# A nanobody against ribosomal protein bS6

The target was small ribosomal subunit protein bS6 from Bacillota.

Target sequence: MNKYEILYIIQNGIDDDQKSSTVEKYSKLVETLNGKVESVDKWGTKKYAYPIDYKNEGYYVLMNFEADDTVPAEIRRQMGNDENVVREMIIRK

Starting nanobody, numbered sequentially: QLQLVESGGGLVQAGGSMRLSCAASRNIRFMYMGWHRQAPGKQRELVAKINLGGTIYADSVKGRFTISRDNTKNTVYLQMNSLKVEDTAVYYCAAQLIFSEEKYWGQGTQVTVSS

Co-folded model of the target and the binder:
Amino acid sequence: MNKYEILYIIQNGIDDDQKSSTVEKYSKLVETLNGKVESVDKWGTKKYAYPIDYKNEGYYVLMNFEADDTVPAEIRRQMGNDENVVREMIIRK
Amino acid sequence: QLQLVESGGGLVQAGGSMRLSCAASRNIRFMYMGWHRQAPGKQRELVAKINLGGTIYADSVKGRFTISRDNTKNTVYLQMNSLKVEDTAVYYCAAQLIFSEEKYWGQGTQVTVSS
């Protein structure tokens, strides 16, 4: 079990319920993969330094979790296939 | 939302050393952190910047100042050695979240270097 921290950005064009569902999706994914979510911090809407997909802002979320070393790759894979996730960065602590 | 609080400033003799601290109210792991300074009657200038993998220093402080970060304490430091009178300024902590244009500033801490 290792400690990880992920920052991910949800596209801002979906409503608050869809944003919350996306946050819950990835918290549950960690747990489904036998990890433990330590915290989820919703930073909210922030302006990008430059436009992404003709948009100027997105919804930032920070999640701390513990998991085995195979879990970050699976999170990254699912986020890459998720049209509501714009960017992600995972750091092992 | 993010608050930055500087400390450690004060009066120091030329040639002396001083360490500034900047405490952040939130996680700084995904932030570019930096120190700027503003002397009376002058524009604010970059002193040092630390990103996720590297550091940048103003030419006037290279070899004398060192920026570092402790992500577990959400704190950034500026170690200032071989201080000169011209280093006298208000020093500001700055943060910028990755992928974002949003910048956050502290209130500043006064550094006065006497001859």

All structures and binding effects were computed rather than measured, and could be mistaken.

## The CDR1 and CDR3 loops

The first nanobody mutant combined R26→Y, F30→L and L97→E. In CDR1, R26 had formed a salt bridge with target D41 and touched W43, while F30 lay across target strand residues including L7, L62, M89 and I91. In CDR3, L97 had touched target Y60. With these substitutions, predicted binding got worse. No reliable pose emerged, but a charge at position 97 may have suited its greasy surroundings poorly.

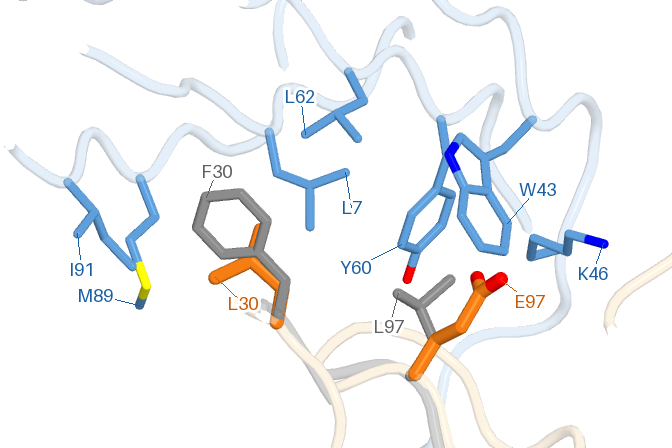
F30→L and L97→E overlaid on the starting pose, with old side chains gray, new ones orange and target residues, including L7, Y60 and M89, blue. Throughout, dashed lines are the polar contacts of just the one model drawn; the text counts only contacts that most of the models share.

Next came R26→N, R29→D and L97→F. The arginines had paired with target D41 and E5, respectively, and L97 with the ring of target Y60. Compared with the start, still the current lead, this mutant showed a loss of predicted affinity. Its pose was uncertain, though removing positive charges beside acidic partners was a plausible cost.

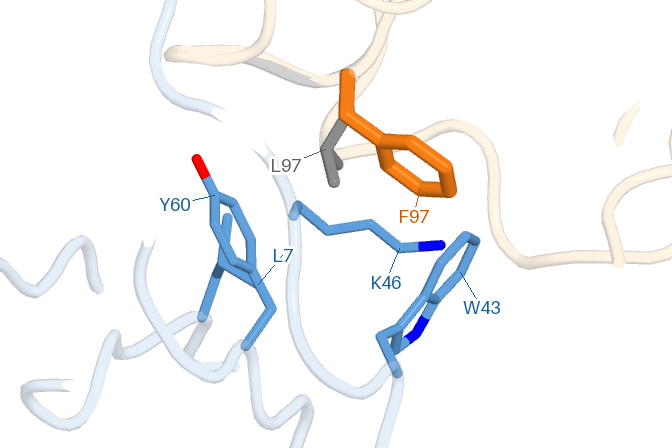
L97→F overlaid on the starting pose, beside target L7, W43, K46 and Y60.

## CDR3 and the target's strand edge

F99→L, S100→F and E101→D changed a stretch hydrogen-bonded to the target backbone at K47 and A49. F99 had also touched target I9, and E101 target Y48. When these were tried, binding dropped sharply, per the model. Without a dependable pose, the cause remained unclear.

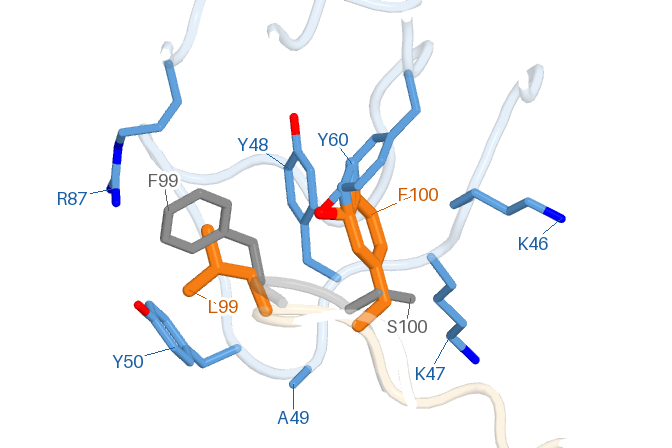
F99→L and S100→F near target K47, A49, Y60 and R87.

F30→L and F99→I replaced the rings resting on the target's L7–M89 patch and on its I9, respectively. Should both be made, the model predicted, recognition would deteriorate greatly. The mutant could not be placed reliably; smaller side chains perhaps covered these surfaces too poorly.

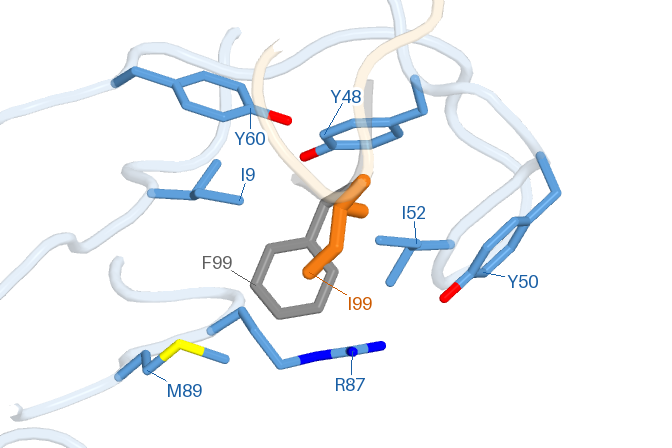
F99→I among target I9, I52, Y60 and R87.

F99→W and E101→A were also made on the starting design, where F99 touched target I9 and E101 lay against target K47 and Y48. Here predicted binding got much better, and the mutant became the current lead. W99 reached target L7, I9, Y60, R87, E88 and M89, and the backbone bonds to target A49 and K47 survived. The larger indole probably filled the site better, although its effect was not separated from that of A101.

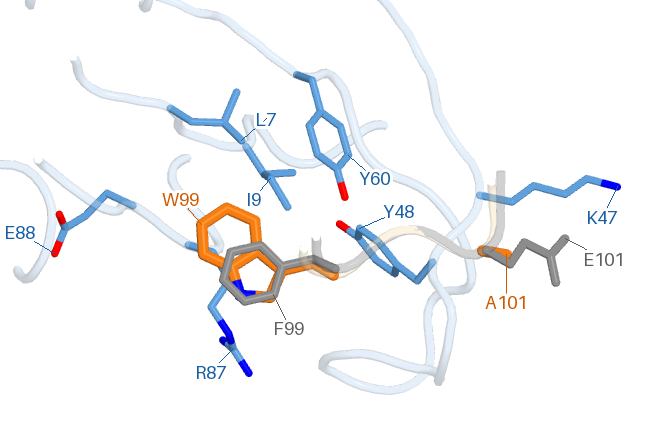
F99→W and E101→A with target L7, I9, K47, Y60, R87 and E88.

W99→M, A101→I and E102→D altered that broadly packed indole, the alanine bonded to target K47 and a salt bridge to target K46. Relative to the current lead, the mutant showed a large loss of predicted affinity. The backbone bonds at 99 and 101 and the salt bridge persisted, but M99 packed only against target R87, suggesting that lost coverage mattered.

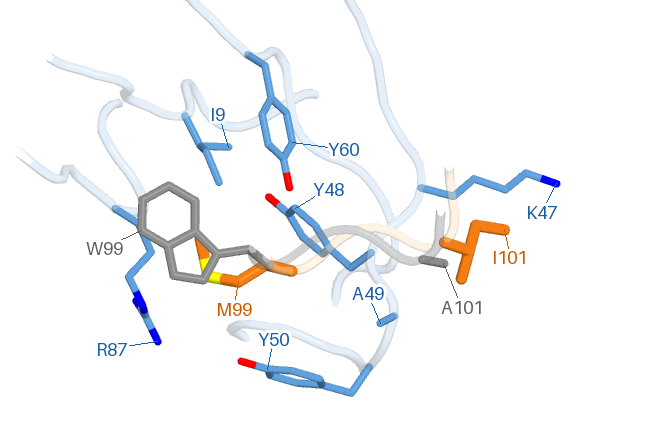
W99→M and A101→I near target I9, K47, A49 and R87.

M31→F changed a CDR1 residue that now lacked a steady partner, and S100→A removed a hydroxyl bonded to the backbone of target K47. With the pair in place, modelled binding rose, and both were carried forward. F31 met target W43, while A100 kept a backbone hydrogen bond to target Y60. Aromatic packing may have outweighed the loss of both the hydroxyl bond and the salt bridge from binder E102 to target K46.

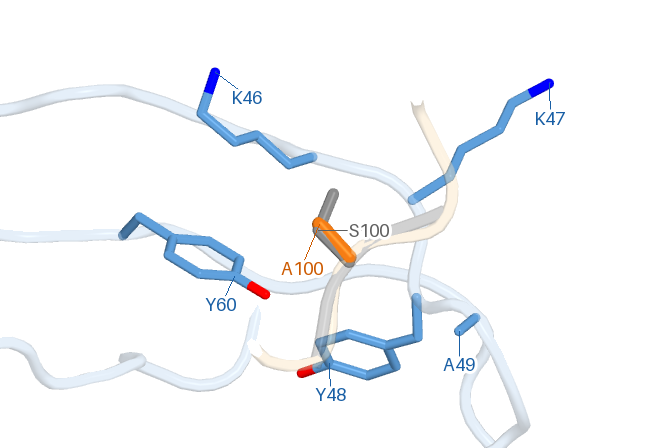
S100→A beside target K46, K47, Y48, A49 and Y60.

## The face of the target's sheet and its rim

R26→W replaced an arginine lying against target W43, and F30→I the ring spanning target E5, I6, L7, L62, M89 and I91. Were these made, recognition was expected to deteriorate severely. W26 touched target W43 and L62, but I30 retained only target M89, and binder R29 lost its salt bridge. A short, branched side chain apparently could not stand in for the ring.

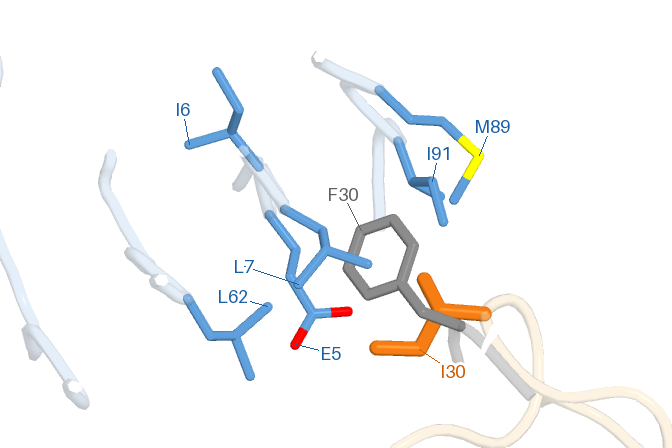
F30→I with target E5, I6, L7, L62, M89 and I91.

Another mutant carried R29→F, Q96→Y and A100→I. R29 had paired with target E5, Q96 had grazed target A49, and A100 had bonded to target Y60. For this combination, predicted binding got much worse. F29 touched target I91, Y96 found no stable partner, and I100 pressed against target K46, K47 and Y60 without the backbone bond. The new packing probably did not repay the lost polar interactions.

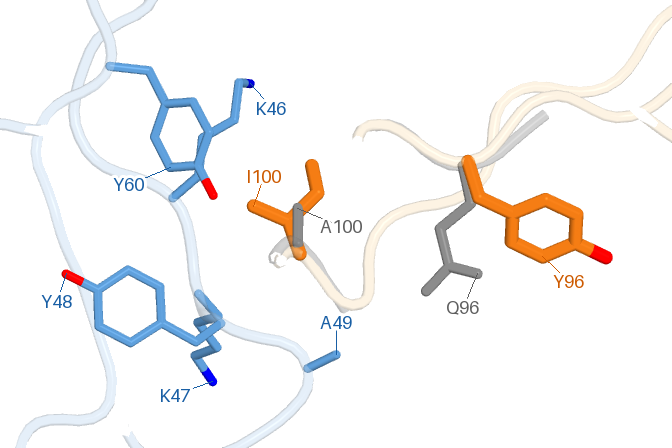
A100→I and Q96→Y near target K46, K47, A49 and Y60.

Y32→T, I98→L and K103→T followed. Only I98 had made steady contact, touching target L7 and M89 and bonding through its backbone to target Y60. Against the current lead, the mutant gained predicted affinity and took its place. L98 kept the same partners and neither threonine engaged the target, so despite small shifts elsewhere, the contacts did not explain the gain.

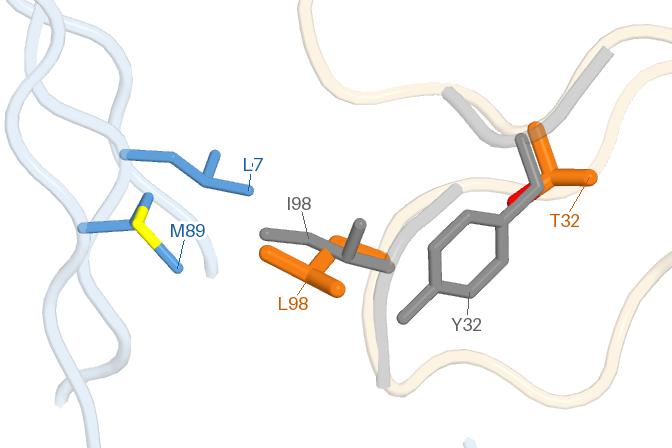
I98→L and Y32→T, shown with target L7 and M89.

R29→I removed the charge paired with target E5, while L98→F enlarged the residue on target L7 and M89. On trying these, the model reported weaker binding. I29 touched only target I91, and F98 kept target M89 and Y60 but lost L7. Either the missing salt bridge or a poorly fitting ring could have been responsible.

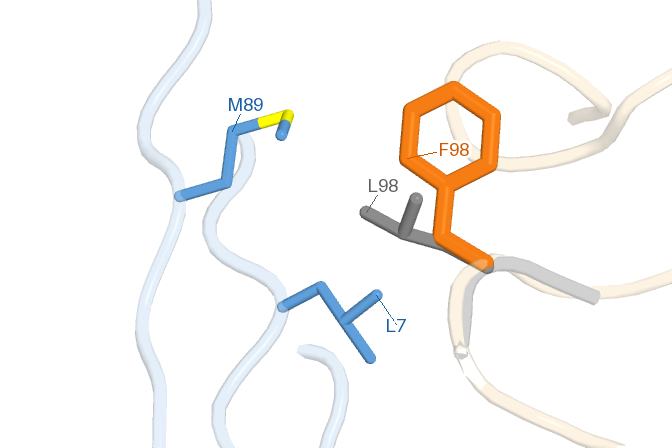
L98→F beside target L7 and M89.

F31→L, L98→P and A100→S changed the residues contacting, in turn, target W43, the L7 and M89 pair, and Y60. Should all three be made, recognition was predicted to deteriorate. L31 and P98 kept their predecessors' partners, but S100 bonded to target K47 instead of Y60, and binder W99 lost target L7 and E88. A shift in CDR3 was one possible cause.

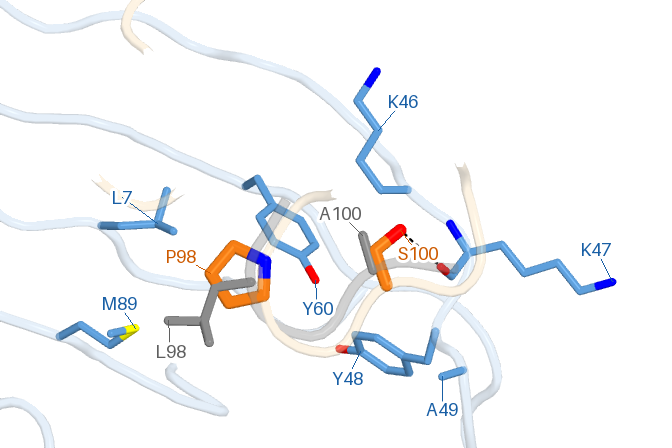
L98→P and A100→S with target L7, K47, Y60 and M89.

## The site around target I9 and R87

R29→H, W99→L and A100→M altered the salt bridge to target E5, the indole on target L7, I9, R87 and E88, and the alanine bonded to target Y60. In this case, computed binding got far worse. H29 offered target E5 a hydrogen bond instead, L99 moved to target Y50 and I52, and M100 traded target Y60 for K46. Each change may have contributed.

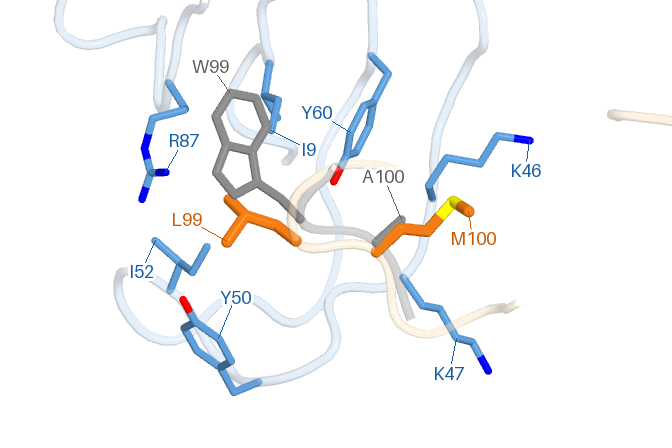
W99→L and A100→M near target I9, K46, Y50, I52 and Y60.

W99→F, A100→S and A101→E restored the starting residues in place of the indole and the alanines bonded to target Y60 and K47. In comparison with the current lead, predicted affinity fell steeply. F99 packed only against target I9 and R87. E101 spread over target K47, Y48 and A49, and polar bonds to target K46 and K47 returned, but these seemingly could not make up for the smaller ring and the lost Y60 bond.

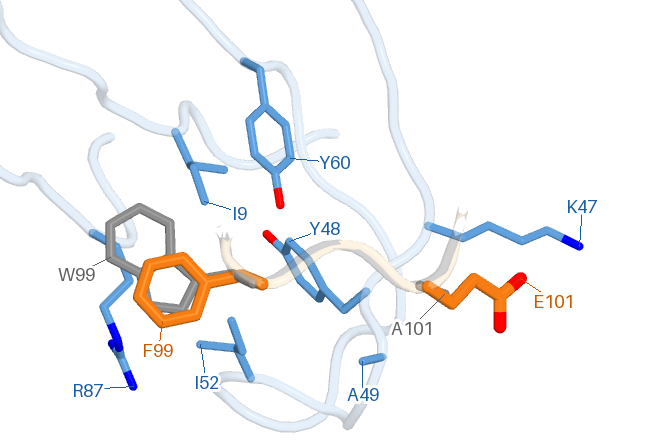
W99→F and A101→E with target I9, K47, Y48, A49 and R87.

## Around target E5, W43 and L62

N27→H came with G53→D and I56→N in CDR2. N27 had hydrogen-bonded to target E5 and touched L62, whereas the CDR2 residues had no lasting contacts. Once these were tried, binding rose, per the model, and the mutant became the current lead. H27 kept target L62 but lost the hydrogen bond, and D53 and N56 stayed unengaged, leaving the improvement unexplained.

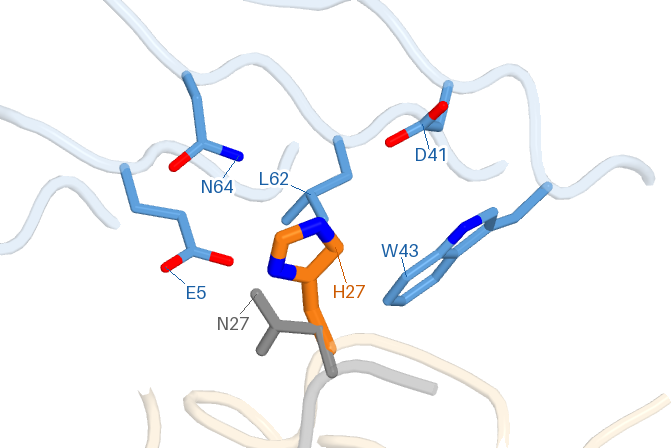
N27→H near target E5, D41, W43, L62 and N64.

R26→N, R29→Q and F30→M replaced the arginine on target W43, the arginine paired with target E5 and the ring spanning the sheet. Were they made, the model indicated, recognition would deteriorate. N26 hydrogen-bonded to target D41, Q29 kept only target I91, and M30 retained most of the patch except target L62. The lost salt bridge and thinner packing were likely costs.

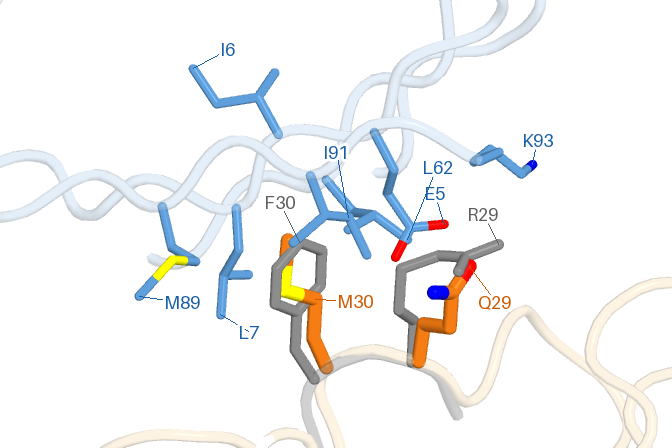
F30→M and R29→Q with target E5, L7, L62, M89, I91 and K93.

L97→F changed a leucine nestled among target L7, W43, K46 and Y60, and Y104→R a tyrosine that brushed target K46. As for this pair, predicted binding got worse. F97 lost target K46, and R104 made no steady contact. The ring may have fitted less well, or the arginine may have been repelled by that lysine.

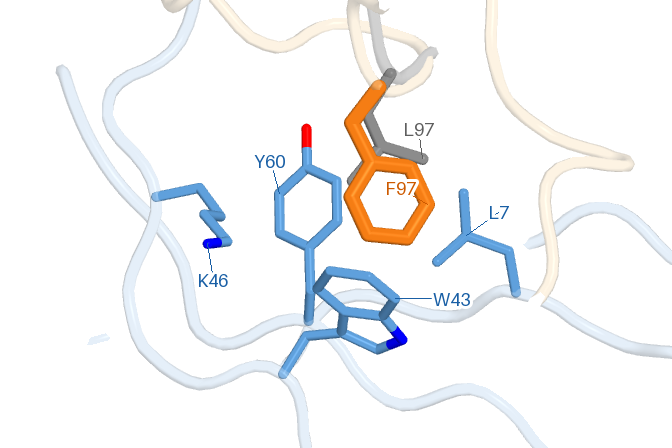
L97→F among target L7, W43, K46 and Y60.

## The whole interface

The best design carried N27→H, M31→F, Y32→T, G53→D, I56→N, I98→L, F99→W, S100→A, E101→A and K103→T. It was predicted to bind far better than the start, with a confidently modelled interface.

Final sequence: QLQLVESGGGLVQAGGSMRLSCAASRHIRFFTMGWHRQAPGKQRELVAKINLDGTNYADSVKGRFTISRDNTKNTVYLQMNSLKVEDTAVYYCAAQLLWAAETYWGQGTQVTVSS

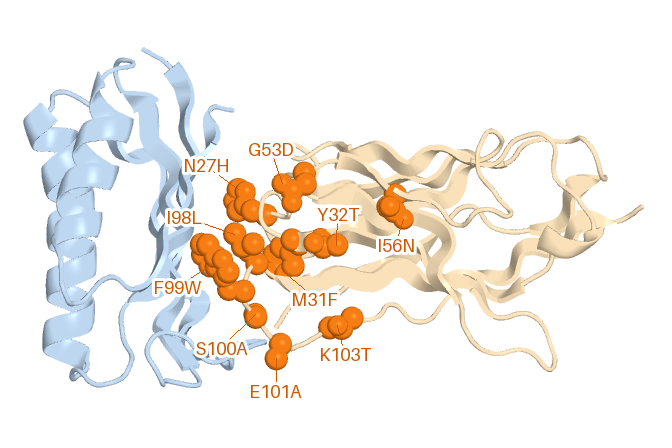
The final complex, with the target pale blue, the binder pale orange and side chains that differ from the start as orange spheres.

Because substitutions always came in groups, the preferences at single positions remained inferences. The predictions favored covering the target's sheet with large aromatic side chains: binder F30 over L7, L62, M89 and I91, binder W99 by I9 and R87, and binder F31 on W43. They also favored leucines at binder positions 97 and 98, an arginine at 29 to pair with target E5, and small alanines at 100 and 101, where the CDR3 backbone did the hydrogen bonding. They disfavored mutants that shrank the rings at 30 or 99, removed the positive charge at 29, placed phenylalanine at 97 or 98, or put a bulky side chain at 100.